# Mutating an antibody Fv against ribosomal protein bS6

The target was small ribosomal subunit protein bS6 from Aquifex aeolicus.

Target sequence: MRHYKTLRYYETVFAVKPTLSEEEMKKKFEQVKEFIKQKGGEILYEEDWGMRQLAYPIQKFNNARYFLVQFKTENPQLPNELDFQLKIDEDVIRWLNFQIKESEVKKNAQ

Starting Fv, numbered sequentially along each chain (H: for heavy, L: for light, with target residues unprefixed): VH: QVQLQESGPGLVKPSQTLSLTCSFSGFSLKTKDIYLGWIRQPSGKGLEWLAYIDYDDEKLYNPSLKSRLTISKDTSKNQVSLKITSVTAADTAVYFCARDDGYGFAYWGQGTLVTVSS VL: DIQMTQSTSSLSASVGDRVTITCRASQRIFYFLAWYQQKPGKAVKLLIYYAKKLHSGVPSRFSGSGSGTDYTLTISSLQQEDFATYFCQQLATLLMTFGQGTKLEIK

Modelled complex:
């Protein structure tokens, strides 16, 4: 039986609680990117959405700092492993993982 | 099985208080991260969010209407109520009760028409 | 306040067509967008949440795309039961606002 490693593209959005300092928030983003890399992902695009007011409280917080990262990987388990890592992180109050098409990967801003 | 049903007066005279009740089943407002809200739709127009209330009795109101709105819950009866004071013809609409699970309103009632008329 | 604009109020199409409905926000909403289907006499249905996630029980012919301020709902092969009014909603700020709706009519 032949095994094919399929290259897939993903986008992750996550929010960190507002009680972290600016430095701690940025460190959290770096930790998530390193986790992706350690699990066989290649970072293609990243964006810091800044502090955003929430439409309604999450864990009683009214604000959160949002980050976006897009990556590709041949590891089919990376999205599930990342989902679990974000779920257990006490500083992460919201997260989303999407599979995306290669054409949906953002390019460096003009 | 989640169900929501609105009830209201049908007809209300101008300047009176409009009272609406949402009766629900298949869940409890004691459940964490459950929000019940009120949305209205005037005839031929879009949807307007009015208010919501959560499991911890926190309340949020549409800022443009906040002075006229009161939302409350009765957990023992599985009911949420909305009052709108000093109604005018602009308050004529179909009123919906809906449950938000933190990402959008996943469950809606069928709506109840309220007409404000002399 | 974030205004949601659905520039097309009515759209005619035939069964089997690929249909795209657009929604534009007055400022960035960061994927905090939902799509709803409304039919007379029936409860409103949530179709798409977080701009791209298909809600449970929604047919796979529905999909969402977009980013920033521009978002789209696509129906890949229109069915008879898909003739309805479609609304977008932003959930990025306290005043959760809806688009005016796009009525999808049979051609």
């Amino acid at each position: 039986m032949r095994h094919y490693k399929t290259l897939r593209y993903y986008e992750t959005v996550f929010a960190v609680k507002p009680t972290l300092s600016e430095e701690e928030m940025k460190k959290k983003f770096e930790q998530v990117k390193e986790f992706i890399k350690q699990k066989g992902g290649e970072i293609l695009y990243e964006e810091d959405w800044g502090m955003r007011q929430l439409a309604y409280p999450i864990q009683k917080f009214n604000n959160a700092r949002y980050f976006l990262v897009q990556f590709k990987t041949e590891n089919p388990q990376l999205p599930n492993e990342l989902d679990f890592q974000l779920k257990i992180d006490e500083d992460v109050i919201r997260w989303l993982n999407f599979q995306i098409k290669e054409s949906e990967v953002k390019k460096n801003a003009q | 099985q989640v169900q929501l049903q609105e009830s209201g007066p049908g007809l209300v005279k101008p300047s009176q208080t409009l009272s609406l009740t949402c009766s629900f089943s298949g869940f409890s407002l004691k459940t964490k991260d459950i929000y019940l809200g009120w949305i209205r739709q005037p005839s031929g127009k879009g949807l307007e969010w009015l208010a919501y209330i959560d499991y911890d009795d926190e309340k949020l109101y549409n800022p443009s209407l906040k002075s006229r709105l009161t939302i409350s819950k009765d957990t023992s009866k599985n009911q949420v109520s909305l009052k709108i004071t000093s109604v005018t013809a602009a308050d004529t609409a179909v009123y919906f009760c809906a449950r938000d699970d933190g990402y959008g309103f996943a469950y809606w009632g069928q709506g109840t028409l309220v007409t404000v008329s002399s | 306040d974030i205004q949601m604009t659905q520039s097309t109020s009515s759209l005619s199409a035939s069964v089997g067509d690929r249909v795209t409905i657009t929604c534009r926000a007055s400022q960035r909403i960061f994927y905090f967008l939902a799509w709803y289907q409304q039919k007379p006499g029936k409860a409103v249905k949530l179709l798409i949440y977080y701009a791209k996630k298909l809600h449970s029980g929604v047919p796979s012919r529905f999909s969402g795309s977009g980013s920033g301020t521009d978002y789209t709902l696509t129906i890949s092969s229109l069915q008879q039961e898909d003739f309805a009014t479609y609304f977008c909603q932003q959930l990025a700020t306290l005043l959760m606002t809806f688009g005016q709706g796009t009525k999808l009519e049979i051609k």

All structures and binding outcomes here were computed by a model, and none was measured.

## Design 1

With H:Tyr52Asp, H:Asp56Gln, L:Leu91Phe and L:Met96Tyr, the predicted interface was likely worse than that of the starting Fv, which remained the working design. Neither could be placed reliably on the target, so contacts offered no explanation.

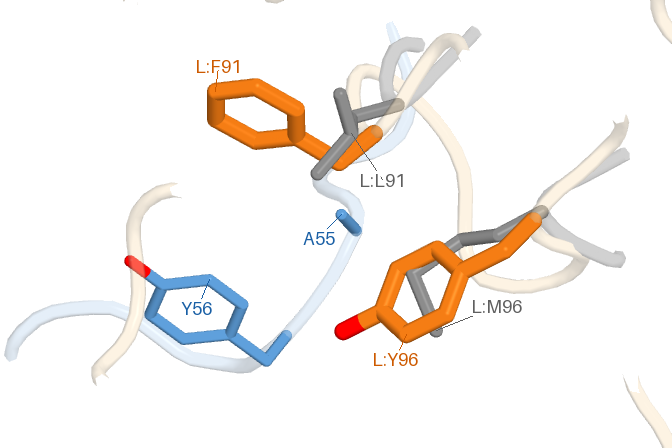
L:Met96Tyr and L:Leu91Phe are shown with Ala55 and Tyr56, old side chains in gray, new ones in orange and target residues in blue. Each close-up shows one of several predicted models, with close polar atoms joined by dashes; a bond that most other predictions lack is treated as absent in the text.

## Design 2

For H:Tyr35Leu and H:Gly102Leu, the model expected binding to fall. These leucines in CDR-H1 and CDR-H3 left the binding mode unresolved, and the pair was dropped.

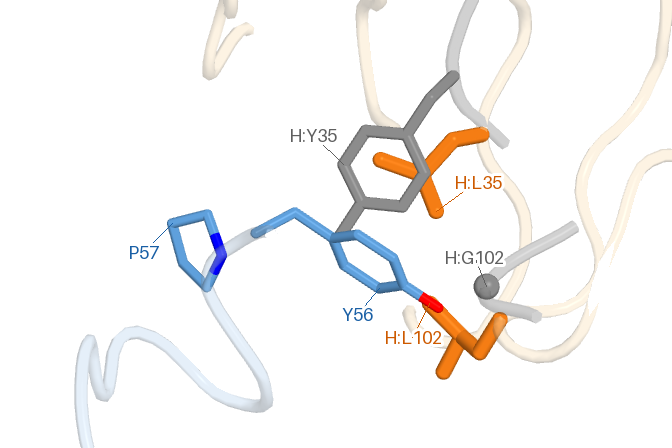
H:Gly102Leu and H:Tyr35Leu are shown with Tyr56 and Pro57.

## Design 3

Under H:Tyr103Gly, L:Arg28Asn, L:Ala92Tyr and L:Leu94Ile, the interface was predicted to become weaker. Again there was no dependable geometry to interpret, and the starting Fv stood.

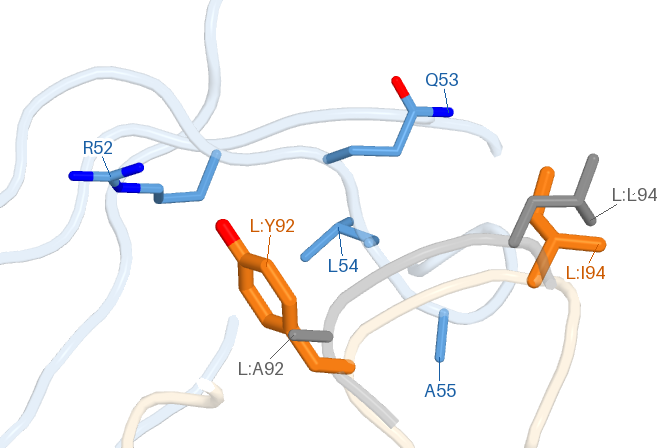
L:Ala92Tyr and L:Leu94Ile are shown with Arg52, Gln53, Leu54 and Ala55.

## Design 4

Owing to H:Lys32Glu, H:Asp100Asn and L:Met96Leu, the modelled complex strengthened, and this became the working design. The Fv now had a well-defined position, with L:Leu96 of CDR-L3 against Ala55. H:Asn100 only grazed Tyr56, and H:Glu32 had no stable partner. Leucine, less flexible than methionine, may have suited this target loop, but the two charge changes could also have contributed.

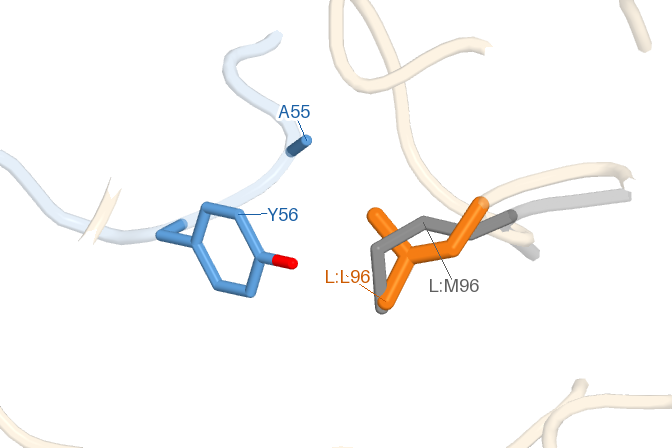
L:Met96Leu is shown with Ala55 and Tyr56.

## Design 5

In the variant with H:Glu58Phe, L:Arg28Met and L:Phe30Ile, predicted binding was weaker than in the working design. Salt bridges from H:Glu58 to Lys60 and from L:Arg28 to Glu47 disappeared, leaving nonpolar contacts with Pro57 and Trp49, respectively. H:Asp54 also lost its bridge to Lys60. The smaller L:Ile30 kept Val13 and Trp49 but no longer reached Arg52 or Tyr66. These losses probably outweighed any relief from removing a positive charge near Lys106.

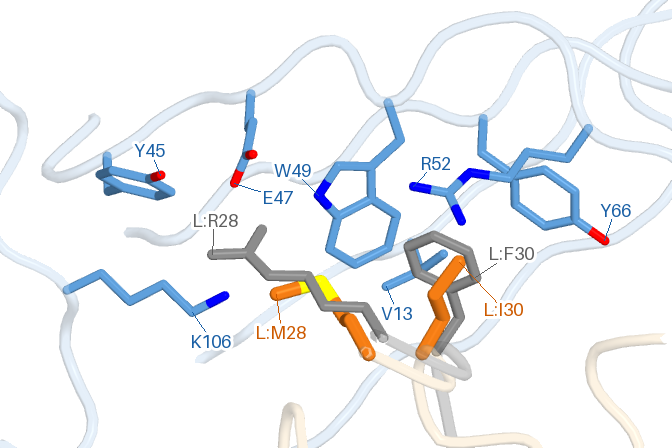
L:Phe30Ile and L:Arg28Met are shown with Val13, Glu47, Trp49, Arg52, Tyr66 and Lys106.

## Design 6

With H:Glu58Leu and L:Tyr50Trp, the computed interface was likely poorer than the working design's. In CDR-L2, tyrosine had rested on Leu96, whereas the larger tryptophan also reached Val13, Tyr66 and Arg94. The Fv shifted, and H:Asp33 paired with Arg94, but the salt bridges from H:Glu58 and H:Asp54 to Lys60 were lost again. The added contacts apparently did not compensate.

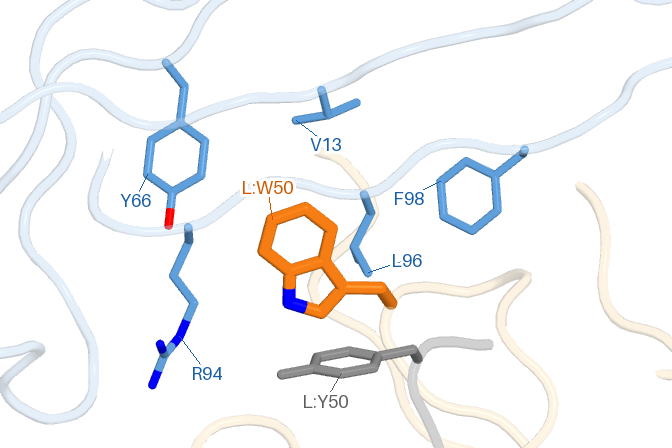
L:Tyr50Trp is shown with Val13, Tyr66, Arg94, Leu96 and Phe98.

## Design 7

For L:Phe32Trp and L:Leu94Val, the model expected binding to decline. L:Phe32 had lain against Tyr66, Arg94 and Leu96, while L:Leu94 only brushed Gln53 through Ala55. The mutant could no longer be positioned reliably. Tryptophan may have been too bulky for this site, although it was not tested alone.

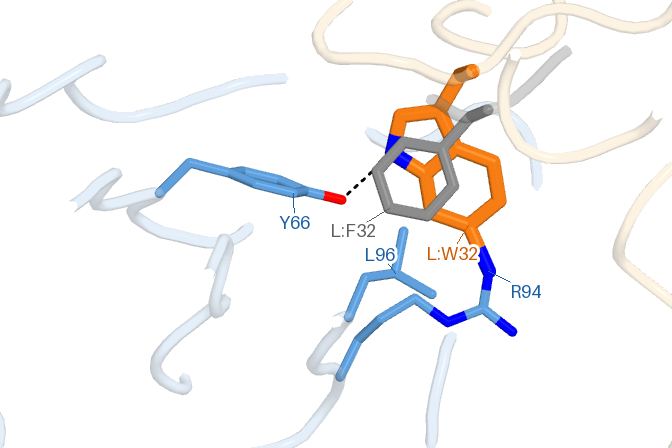
L:Phe32Trp is shown with Tyr66, Arg94 and Leu96.

## Design 8

Under H:Tyr103Ser and L:His55Tyr, the predicted interface became slightly stronger, and both mutations were carried forward. Neither position, in CDR-H3 and CDR-L2, steadily touched the target before or after, so the effect was presumably indirect. Backbone hydrogen bonds appeared from L:Leu91 to Arg94 and from L:Ala92 to Tyr66, while L:Phe30 exchanged Arg52 for Leu68.

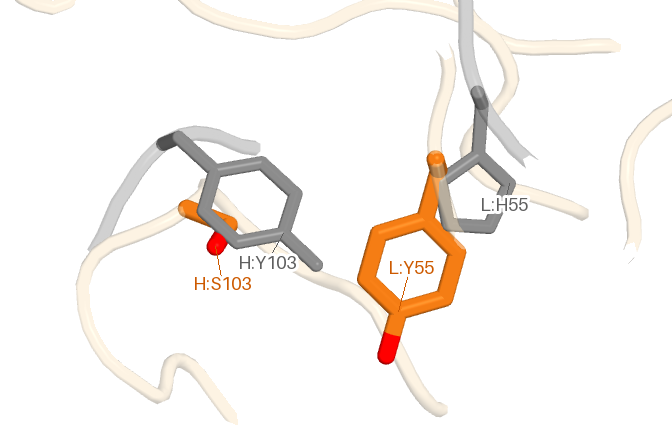
H:Tyr103Ser and L:His55Tyr are shown, with no target residue near enough to draw.

## Design 9

In the variant with L:Phe30His, L:Leu91His and L:Thr93Ser, the modelled association was weaker than in the working design. The histidines formed hydrogen bonds to Trp49 and Tyr56, respectively, and L:Ser93 stayed peripheral. However, L:His30 gave up Val13 and Leu68, and L:His91 lacked the backbone bond to Arg94. The new polar bonds seemed not to repay these losses.

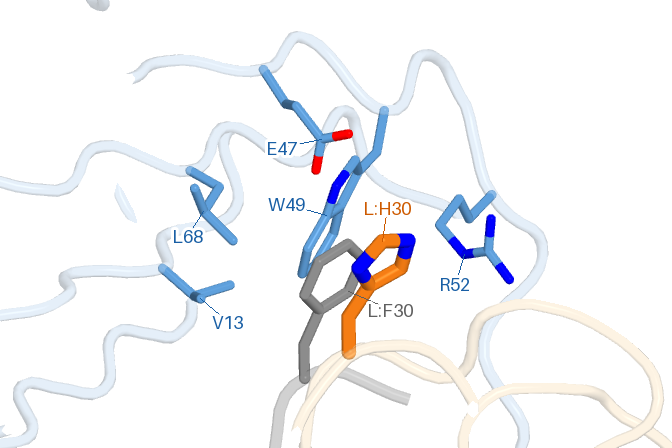
L:Phe30His is shown with Val13, Glu47, Trp49, Arg52 and Leu68.

## Design 10

With L:Phe30His and L:Tyr31Ile in CDR-L1, the predicted interface was likely worse than the working design's. Isoleucine gave up tyrosine's hydrogen bond to Glu11, kept Phe98 and added Val13, Trp49 and Leu96. Histidine again lost Val13 and Leu68. The Fv also moved, costing CDR-H2 contacts with Pro57 and Lys60, which may have offset the new hydrophobic packing.

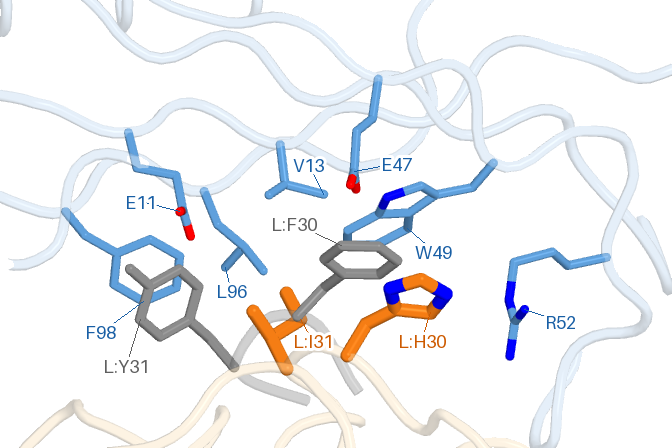
L:Tyr31Ile and L:Phe30His are shown with Glu11, Val13, Trp49, Leu96 and Phe98.

## Design 11

With H:Tyr52Ile, H:Asp56Glu, H:Asn100Val and L:Leu91Tyr, the computed interface likely fell short of the working design's. H:Glu56 preserved the salt bridge to Lys60, and H:Val100 settled against Tyr56. But H:Tyr52 had covered Tyr56 and Pro57, whereas isoleucine scarcely reached Tyr56. L:Tyr91 lost leucine's close fit to Tyr56 and its backbone bond to Arg94. A looser hold on the Tyr56 loop was a plausible cause.

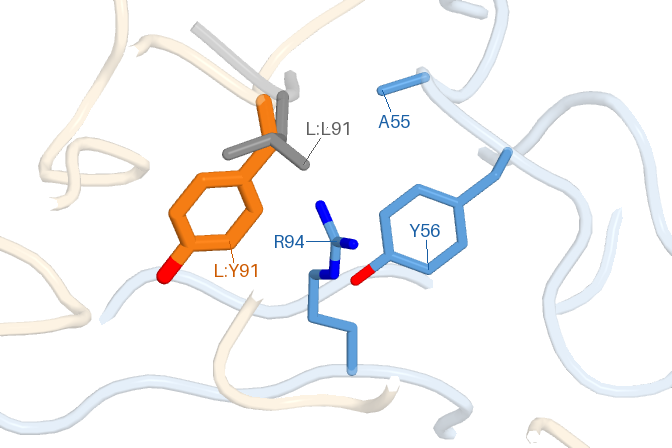
L:Leu91Tyr is shown with Ala55, Tyr56 and Arg94.

## Design 12

For L:Tyr31Ile and L:Lys53Arg, the model expected binding to fall. Isoleucine again traded Glu11 for Val13 and Trp49, and arginine lay against Phe98 where lysine had made no lasting contact. As in design 10, the Fv shifted and CDR-H2 lost contacts with Pro57 and Lys60, suggesting that local gains carried a cost elsewhere.

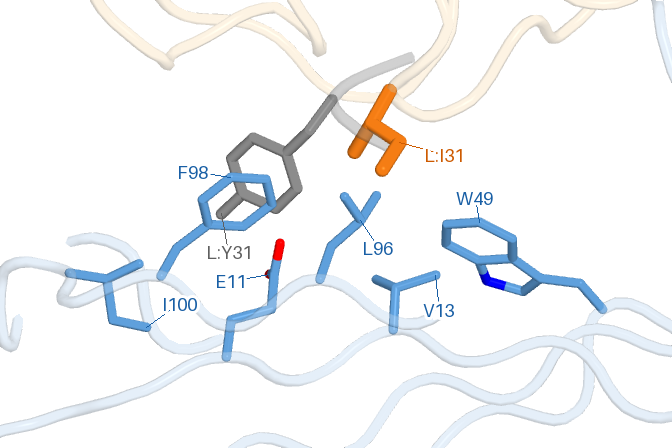
L:Tyr31Ile is shown with Glu11, Val13, Trp49 and Phe98.

## Design 13

Under H:Leu60Arg, L:Tyr31Ile, L:Lys53Arg and L:Leu95Ser, the predicted interface became far stronger, and all four entered the working design. In the repositioned Fv, L:Ile31 left Glu11 and Phe98 for Val13 and Trp49. L:Arg53 both lay against Phe98 and hydrogen-bonded to the Asn97 backbone. H:Arg60 in CDR-H2 bonded to Asn62, whereas leucine had only skimmed Gln53 and Ala55.

Only H:Leu60Arg and L:Leu95Ser distinguished this from design 12, so one or both reversed the outcome. Arginine's long polar side chain offered a direct explanation, but L:Ser95, though without a steady target contact, might have altered CDR-L3.

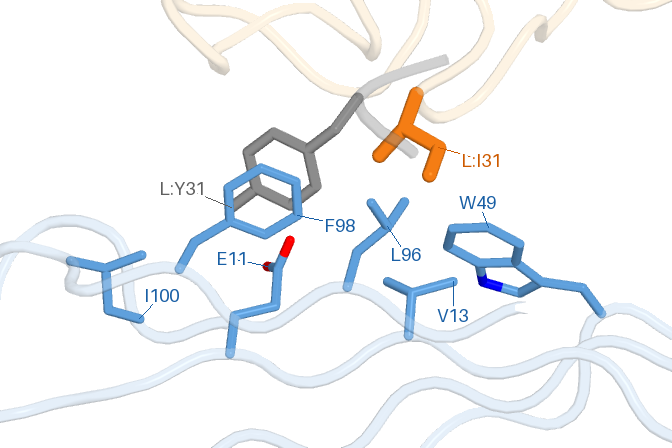
L:Tyr31Ile is shown with Glu11, Val13, Trp49 and Phe98.

## Design 14

Owing to H:Tyr35Leu and L:Leu91Ser, the modelled complex strengthened, and both were kept. The two smaller side chains still touched Tyr56, and L:Gln89 gained a hydrogen bond to it, perhaps because the ring had more room. The gain came despite lost links from H:Tyr35 to Pro57, H:Asp56 to Lys60 and H:Arg60 to Asn62, so contacts explained it only partly. H:Tyr35Leu had also appeared in the unfavorable design 2, with a different partner and background.

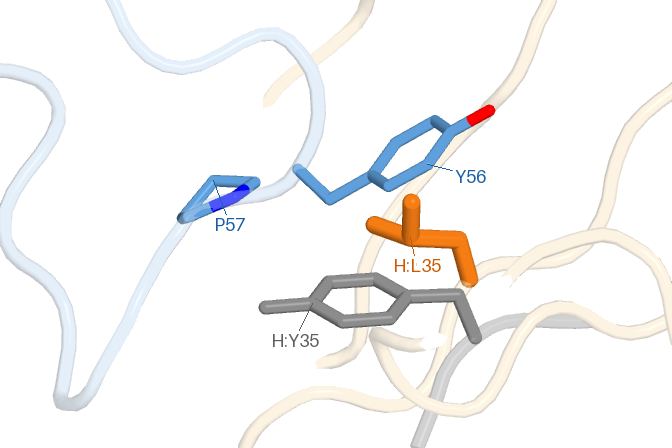
H:Tyr35Leu is shown with Tyr56 and Pro57.

## Design 15

In the variant with L:Arg53Tyr and L:Ser91Tyr, predicted binding was about as strong as in the working design, which was retained. L:Tyr53 reproduced arginine's contacts with Phe98 and the Asn97 backbone and added Leu96, while L:Tyr91 stayed against Tyr56. Different side chains apparently did much the same work.

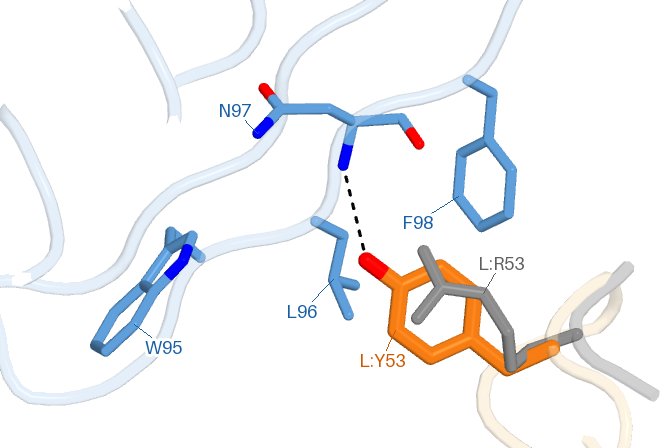
L:Arg53Tyr is shown with Trp95, Leu96, Asn97 and Phe98.

## Design 16

With H:Glu32Thr, L:Phe30His, L:Ser91His and L:Leu94Thr, the computed interface was likely about equal to the working design's, and the mutations were not adopted. H:Thr32 touched Lys60 instead of Gln59, and the light-chain replacements kept Trp49, Tyr56 and Gln53, respectively, although L:His30 lost Arg52. A restored salt bridge from H:Asp56 to Lys60 may have balanced one lost between L:Lys52 and Glu11.

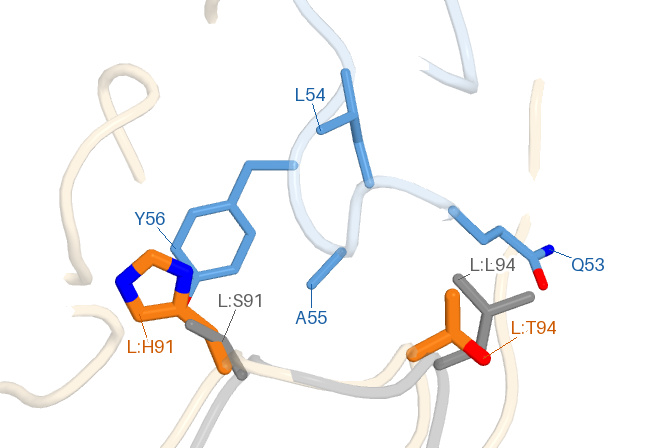
L:Leu94Thr and L:Ser91His are shown with Gln53, Leu54, Ala55 and Tyr56.

## Design 17

For H:Glu32Pro and L:Phe30Gly, the model expected binding to drop. Proline touched Lys60 in place of Gln59, while glycine, lacking a side chain, abandoned Trp49 and Arg52. Salt bridges from L:Arg28 to Glu47 and from L:Lys52 to Glu11 also vanished. The ring may have helped seat the light chain, although proline's effect was not separated.

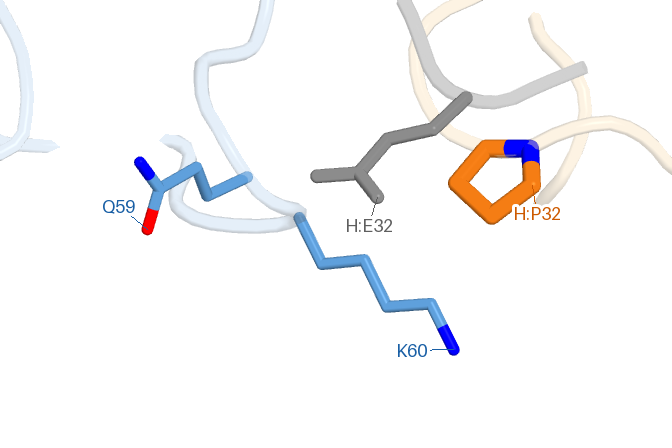
H:Glu32Pro is shown with Gln59 and Lys60.

## The resulting Fv and the target's preferences

Design 14 was the best overall, with a confidently modelled interface and far better predicted binding than the starting Fv.

Its sequence was: VH: QVQLQESGPGLVKPSQTLSLTCSFSGFSLKTEDILLGWIRQPSGKGLEWLAYIDYDDEKRYNPSLKSRLTISKDTSKNQVSLKITSVTAADTAVYFCARNDGSGFAYWGQGTLVTVSS VL: DIQMTQSTSSLSASVGDRVTITCRASQRIFIFLAWYQQKPGKAVKLLIYYAKRLYSGVPSRFSGSGSGTDYTLTISSLQQEDFATYFCQQSATLSLTFGQGTKLEIK

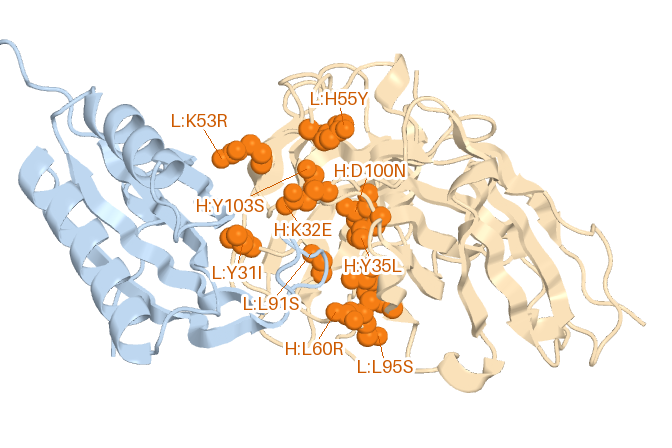
The whole final complex is shown with the target in pale blue, the Fv in pale orange and side chains that differ from the start as orange spheres.

On the target's strands, the predictions favored hydrophobic packing bordered by complementary charges. L:Phe30 and L:Ile31 covered Trp49 and Val13 between them, L:Phe32 met Tyr66, and L:Tyr50 met Arg94 and Leu96. L:Arg28 and L:Lys52 paired with Glu47 and Glu11. Position L:53 suited arginine or tyrosine, each able to lie against Phe98 and bond to the Asn97 backbone.

On the target's loop, they favored surrounding Tyr56 with the modestly sized H:Leu35, H:Asn100, L:Ser91 and L:Leu96, plus a hydrogen bond from L:Gln89, although L:91 also tolerated rings in this background. H:Tyr52, H:Asp33 and H:Glu58 supplied hydrogen bonds to the backbones of Ala55 and Gln59 and to Asn62.

The predictions disfavored designs with a hydrophobic residue at H:58, no ring at L:30, tryptophan at L:32 or L:50, or a replacement for H:Tyr52. Each of these changes came with others, so the cautions remained inferences from combinations.